The target is the flagellar hook-basal body complex protein FliE from a Deltaproteobacteria bacterium: MKVQLDPKIFEPTSPLQPRRASAKDFSEVLKEAIKEVNRLQLEADKAMEDLALGKGDLHNTIIAVEKAEISFRLMMQIRNKLIRAYEEVMRMQL

The starting design is a 66-residue, three-helix minibinder: MSEENKRIFLRFYDSFAKFVGGEELTEKQKEVFGEILQLYEESPEEGKEIIAEILKPFAKEFEAAQ

Computed backbone of the complex, before any changes:
């Protein structure tokens, strides 16, 4: 597996403009990111309900449930990584 | 990586830098960004799409001036 970790490809091309960071601002953006995970969870719930009522398709229900589980796991991994990056800013507010 | 996803990562990086301090990311913060990129590259196509959707709010939130 080829992994590319060269930070040069991600250097900003525009001037950085400082913004006040706070736990509230980070939490609000995180809540927005979680909405996609929540949407996939609702789709999986709906598919399972339809299946229980005899309206659904087992194959599509399994796909929806697996997609929701993958999305939750990836969201948790990204959240945990982002919290580590924001710890320095959060500590400065004490 | 698709051009759309590359744009999402670049905008996420720029928004992340502005959100945490605005000058230069620390080495620890660069490491976190690299870990997210590695997670993306290691994921199958379905996982790559999910990661991009998770990152869109971070990129979009700091595009409000556009």
């Amino acid at each position: 597996m080829k992994v590319q970790l060269d930070p040069k490809i991600f250097e900003p091309t525009s001037p950085l403009q400082p913004r006040r960071a706070s736990a509230k601002d980070f939490s609000e953006v995180l809540k927005e990111a979680i909405k996609e995970v929540n949407r996939l969870q609702l789709e999986a719930d709906k598919a399972m309900e339809d299946l229980a009522l005899g309206k659904g398709d087992l194959h599509n229900t399994i796909i929806a449930v697996e997609k929701a589980e993958i999305s939750f796991r990836l969201m948790m991994q990204i959240r945990n990584k982002l919290i580590r990056a924001y710890e320095e800013v959060m500590r400065m507010q004490l | 990586m698709s051009e759309e996803n590359k744009r999402i990562f670049l905008r996420f990086y720029d928004s992340f830098a502005k959100f945490v301090g605005g000058e230069e990311l620390t080495e620890k913060q660069k490491e976190v960004f690299g870990e997210i990129l590695q997670l993306y590259e290691e994921s199958p196509e379905e996982g790559k799409e999910i990661i991009a959707e998770i990152l869109k709010p971070f990129a979009k939130e700091f595009e409000a001036a556009q």

The site lies mainly on FliE's helices, where hydrophobic residues such as Phe26, Val29, Leu74, Ile78 and Leu82 sit among charged ones such as Glu32, Arg73, Lys81 and Arg84. All structures and outcomes here are computational predictions, not experimental measurements. Each substitution is made in the best binder so far, called the parent.

Problem: What does Phe12→Met do in helix 1?

Solution: Predicted binding is about unchanged, and the parent stays. Phe12 rests against target Leu82, whereas methionine finds no steady partner, suggesting that this contact is dispensable.

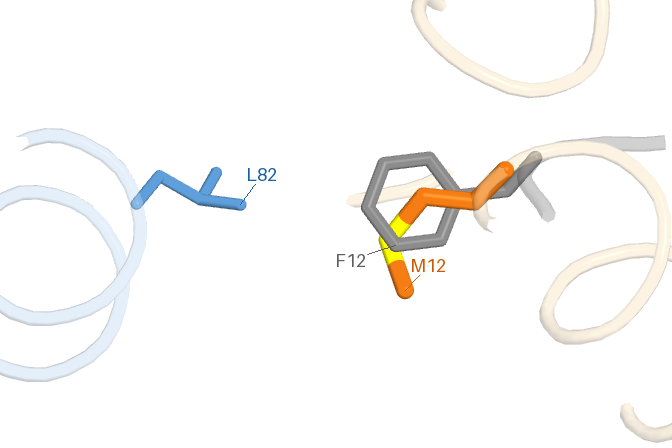
Phe12→Met, with the old side chain in gray, the new one in orange and target Leu82 in blue. Dashes in these pictures mark polar contacts in a single prediction; the text counts only contacts that most of the models share.

Problem: Does shortening an acidic side chain in helix 2, Glu41→Asp, matter?

Solution: The design performs like the parent in silico and is not kept. Both residues carry the same charge, and neither steadily touches FliE.

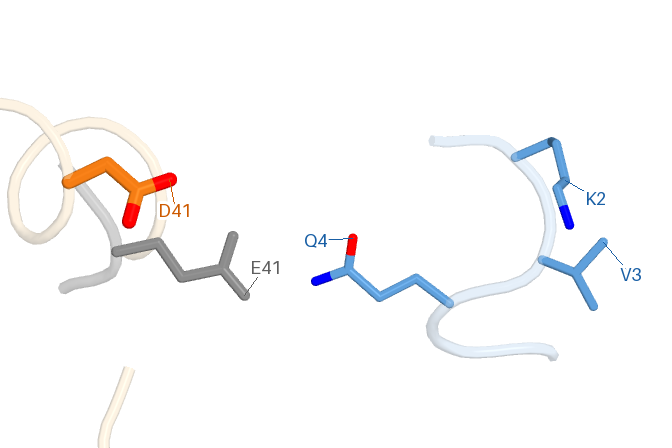
Glu41→Asp, with target Lys2, Val3 and Gln4.

Problem: How does helix 3 respond to Glu46→Trp?

Solution: The substitution is predicted to weaken binding greatly. Glu46 lies against target Lys67, but with tryptophan the binder cannot be placed reliably. A bulky, neutral ring probably suits that positive neighbor less than a carboxylate does.

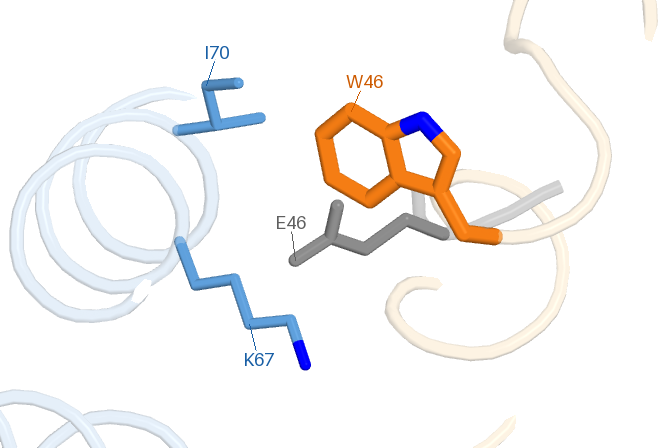
Glu46→Trp, with target Lys67 and Ile70.

Problem: What follows from Phe62→Leu, late in helix 3?

Solution: By the model, binding is about as likely as before, so Phe62 stays. Leucine reaches target Val29, where phenylalanine has no steady contact. The binder also shifts, gaining some contacts and losing others, and these changes may cancel.

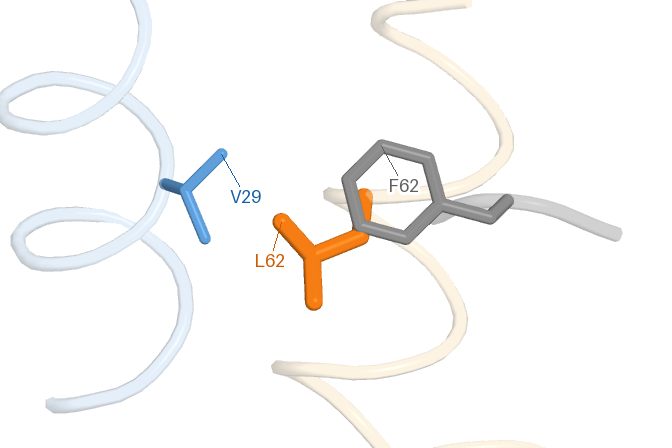
Phe62→Leu near target Val29, with the old binder laid onto the new pose.

Problem: What happens when Val20→Ala trims a side chain in helix 1?

Solution: This design heavily underperforms the parent in silico. Val20 meets target Val89, while the alanine variant has no dependable binding arrangement. A lone methyl group is probably too short to maintain that hydrophobic contact.

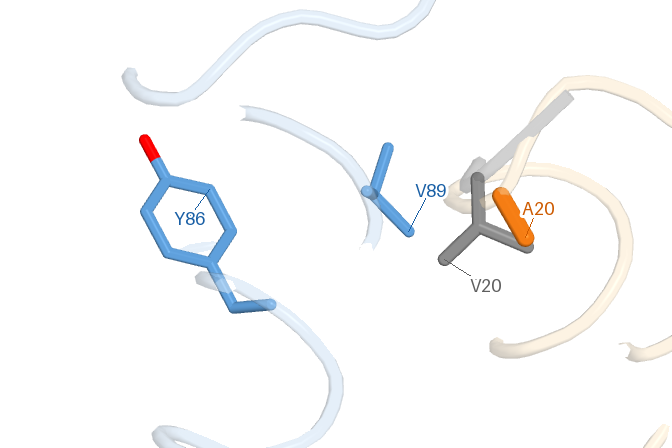
Val20→Ala, with target Tyr86 and Val89.

Problem: Lys28→Arg keeps a positive charge in helix 2. How does it fare?

Solution: It is less likely to bind, by the model. Lys28 only grazes target Arg84 and Glu88, yet arginine leaves the binder's placement uncertain. Such light contacts do not explain the decline.

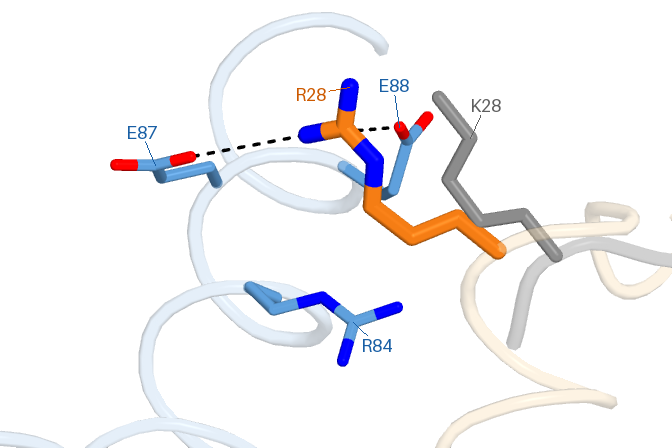
Lys28→Arg, with target Arg84, Glu87 and Glu88.

Problem: What is the effect of adding a hydroxyl in helix 3 through Phe58→Tyr?

Solution: Predicted binding becomes much weaker. Phe58 nestles among target Phe26, Val29, Leu30, Ala33 and Leu82, and no convincing complex emerges with tyrosine. These nonpolar surroundings may offer the hydroxyl neither room nor a hydrogen-bond partner.

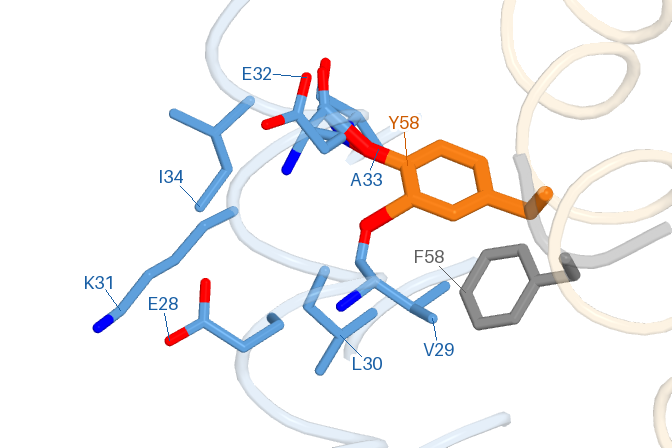
Phe58→Tyr, with target residues including Val29, Leu30 and Ala33.

Problem: How does Gly22→Trp play out in the loop after helix 1?

Solution: The model makes this design far less likely to bind. Gly22 has no lasting target contact, so lost contacts cannot explain why the variant lacks a clear docking position. The loop may need glycine's backbone freedom or small size.

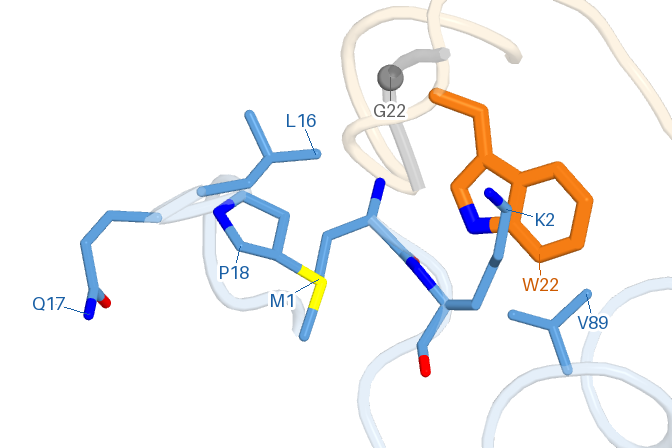
Gly22→Trp, with target residues including Leu16, Pro18 and Val89.

Problem: What does Glu35→Thr change in helix 2?

Solution: It is predicted to weaken binding sharply. Glu35 forms salt bridges with target Lys81 and Arg84, whereas the threonine variant has no well-defined fit. Short and neutral, threonine presumably cannot replace that pairing, and its branching is also less favorable in helices.

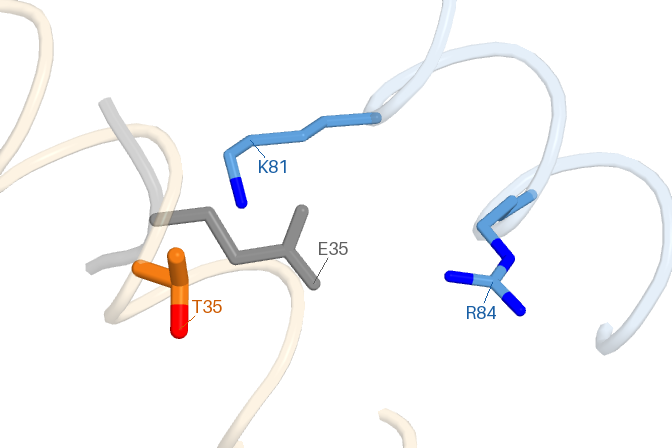
Glu35→Thr, with target Lys81 and Arg84.

Problem: Does Gly34→Ala, also in helix 2, make a difference?

Solution: The design roughly ties in silico, leaving the starting sequence as parent. The binder shifts, but neither residue steadily engages FliE. Alanine's general preference for helices brings no evident benefit.

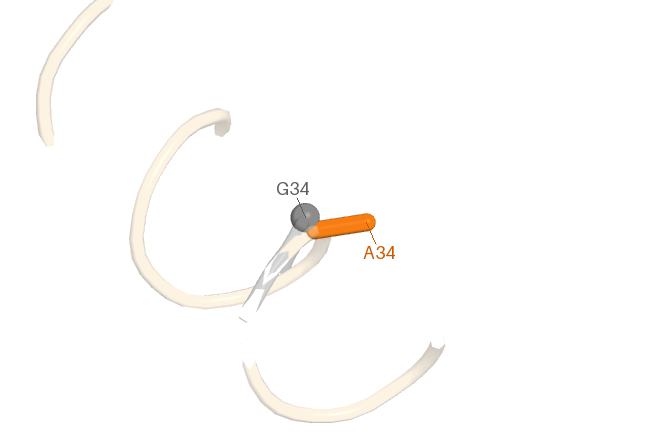
Gly34→Ala, with the old binder laid onto the new pose and no target residue close enough to draw.

Problem: What comes of placing a charge in helix 3 with Gly47→Glu?

Solution: This design far outperforms the parent in silico and replaces it. Gly47 merely brushes target Leu74. Glutamate lies against target Ile70 and Leu74 and forms a salt bridge with Arg73. It probably suits this mixed surface because its methylene groups cover nonpolar residues while its tip meets a positive charge. The binder also shifts, with its Leu55 replacing its Ile51 against target Ile78.

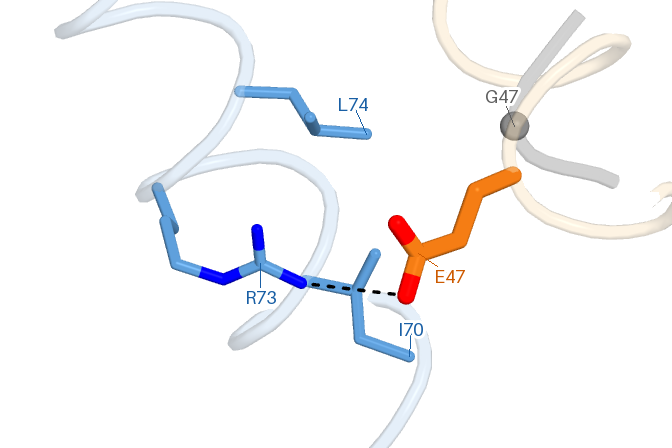
Gly47→Glu, with target Ile70, Arg73 and Leu74.

Problem: With Glu47 carried forward, what does Lys28→Leu do in helix 2?

Solution: Binding is predicted to be much weaker. In this parent Lys28 leans on target Glu88, and with leucine the complex becomes uncertain. A branched, nonpolar side chain may be poorly suited to this charged patch.

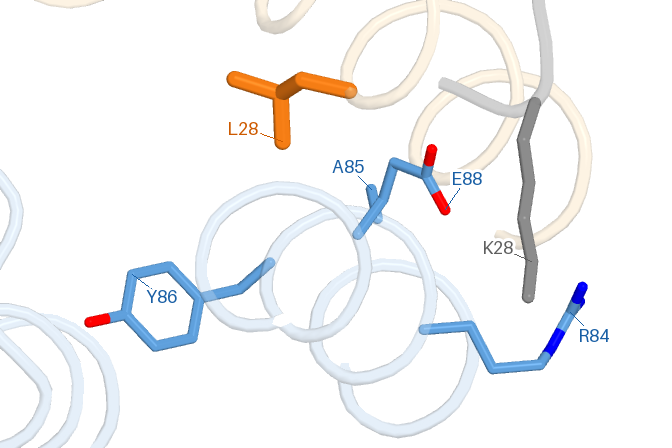
Lys28→Leu near target Arg84, Ala85, Tyr86 and Glu88, with the variant laid onto the parent's pose.

Problem: Phe19→Leu exchanges hydrophobic residues in helix 1. What is the result?

Solution: The design underperforms by a wide margin in silico. Phe19 spans target Ala21, Asp25, Phe26 and Val29, while leucine retains only Asp25 and Val29. Binder Gln29 also loses its hydrogen bond to the backbone of target Ala85. The broad ring seems to provide a fit that new contacts elsewhere cannot make up for.

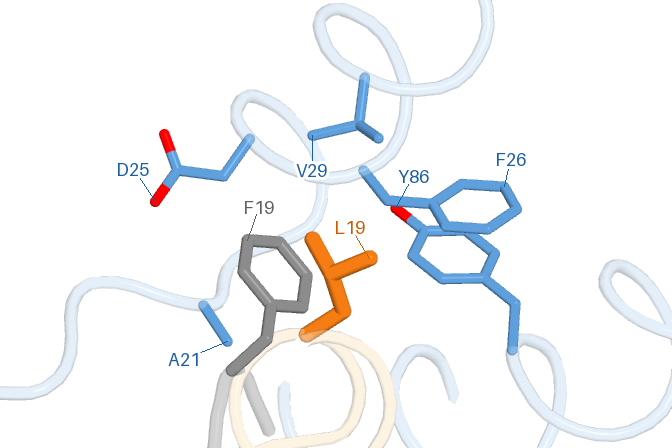
Phe19→Leu, with target Ala21, Asp25, Phe26, Val29 and Tyr86.

Problem: How does Lys28→Gln in helix 2 compare with the parent?

Solution: Predicted binding holds level, and Lys28 stays. Glutamine preserves the contact with target Glu88, so positive charge appears unnecessary. Taken with arginine and leucine, this suggests a preference for a slender, polar side chain.

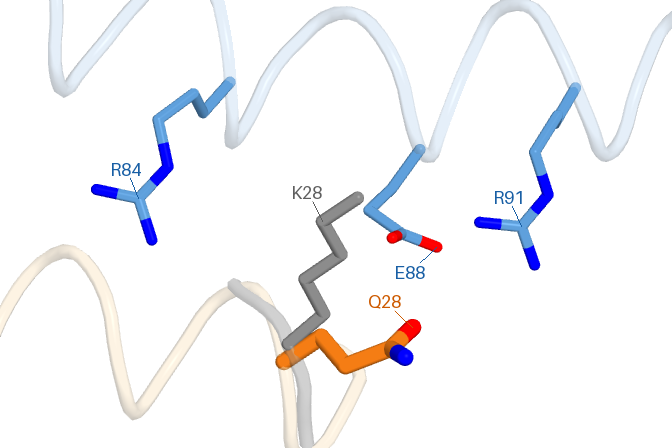
Lys28→Gln, with target Arg84, Glu88 and Arg91.

Problem: What happens when Phe33→Ile replaces a ring in helix 2?

Solution: The design is about equally likely to bind, by the model, and is not adopted. Phe33 only skims target Leu82, and isoleucine makes no steady contact, so there is apparently little to lose.

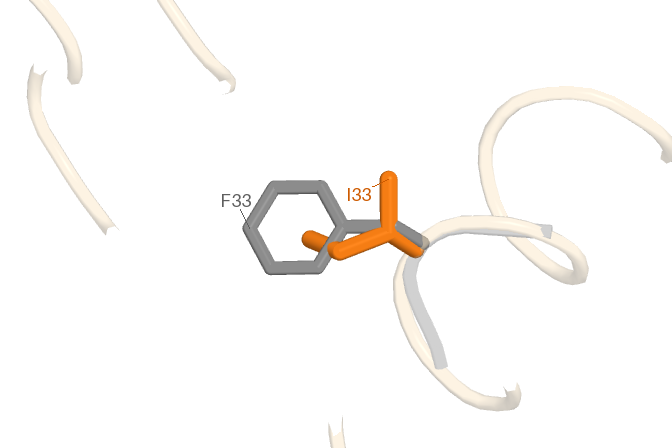
Phe33→Ile, with the old binder laid onto the new pose and no target residue near enough to show.

Problem: How does Val32→Ala fare in helix 2?

Solution: It underperforms the parent in silico. Valine touches target Lys81, Arg84 and Ala85, but alanine reaches only Lys81. Binder Thr26 and Gln29 also lose touch with target Glu88, suggesting that valine's bulk helps seat this region.

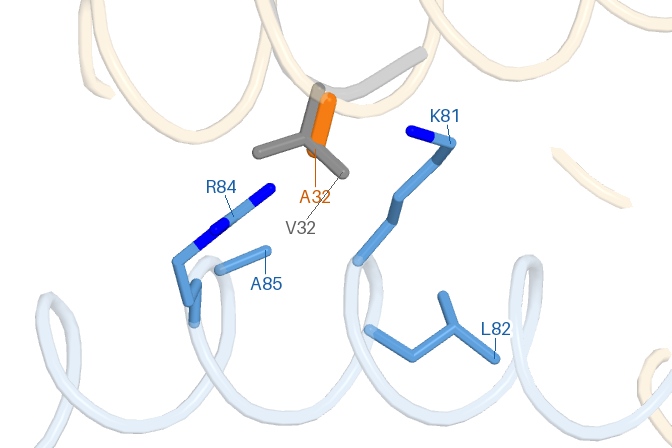
Val32→Ala, with target Lys81, Leu82, Arg84 and Ala85.

Problem: What does Phe16→Ile do in helix 1?

Solution: Binding becomes far less likely, by the model. Phe16 sits against target Ala85, and the isoleucine variant cannot be positioned with confidence. The ring may supply reach or support the binder's fold, though that contact alone hardly explains so large an effect.

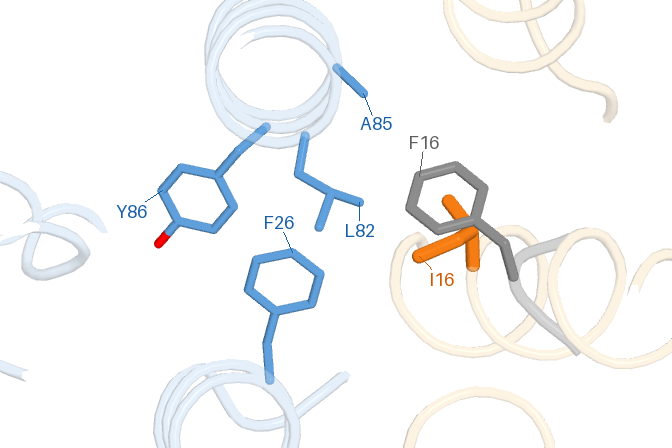
Phe16→Ile, with target Phe26, Leu82, Ala85 and Tyr86.

Problem: Glu61→Ile removes a charge from helix 3. What follows?

Solution: The substitution is predicted to weaken binding. Both residues contact target Val29, Glu32 and Ala33, and isoleucine removes a possible repulsion with Glu32. However, binder Thr26, Pro57 and Phe62 lose their respective contacts with target Glu88, Ala33 and Leu82, which may outweigh any relief.

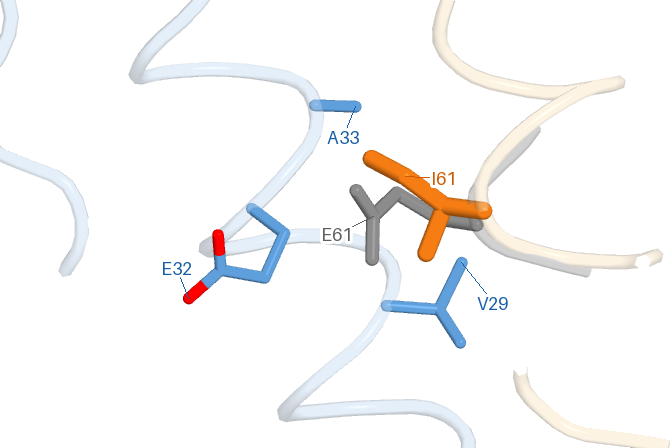
Glu61→Ile, with target Val29, Glu32 and Ala33.

Problem: What is the effect of Pro57→Leu within helix 3?

Solution: It is predicted to strengthen binding and is kept. Proline touches target Ala33 and Glu36, and leucine only Glu36, so local contacts do not explain the gain. Leucine can donate the backbone hydrogen bond that proline cannot, which may steady the helix. Elsewhere, binder Phe16 gains contact with target Leu82, although binder Lys28 approaches the like charge of target Arg91.

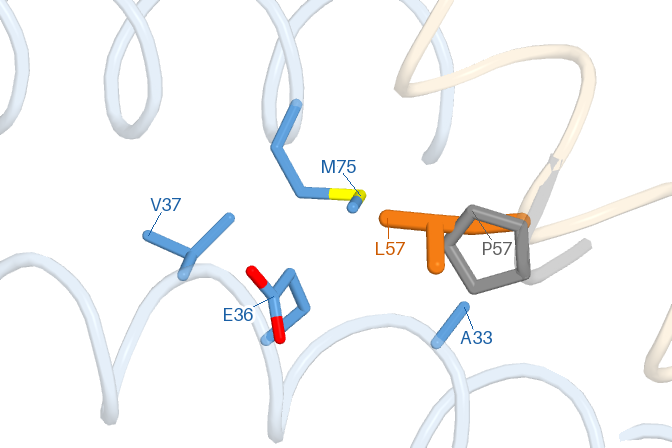
Pro57→Leu, with target Ala33, Glu36, Val37 and Met75.

The best design overall carries Gly47→Glu/Pro57→Leu and far outperforms the start in silico, with a confidently predicted interface: MSEENKRIFLRFYDSFAKFVGGEELTEKQKEVFGEILQLYEESPEEEKEIIAEILKLFAKEFEAAQ

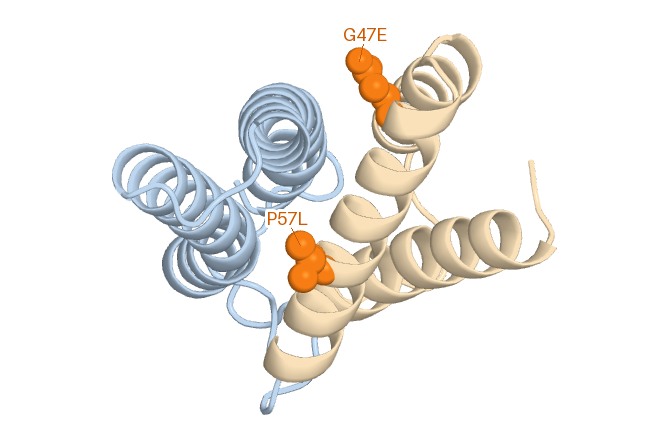
The final complex, with the target in pale blue, the binder in pale orange and the side chains from Gly47→Glu/Pro57→Leu as orange spheres.

Against FliE, the predictions favor a hydrophobic center flanked by matched charges. They favor phenylalanine at binder positions 16, 19 and 58, facing target residues such as Phe26, Leu30 and Leu82, and valine over alanine at positions 20 and 32. Binder Leu39, Ile50 and Ile54 cover the surface around target Leu74, though no substitution tests them. Glutamate suits binder position 35, opposite target Lys81 and Arg84, and position 47, opposite target Arg73.

Elsewhere on the binder, the model prefers leucine to proline at 57, lysine or glutamine at 28, and glutamate to isoleucine at 61. It disfavors tryptophan at 22 or 46, a hydroxyl on the ring at 58, and smaller side chains at 16, 19, 20 and 32, even when they remain hydrophobic.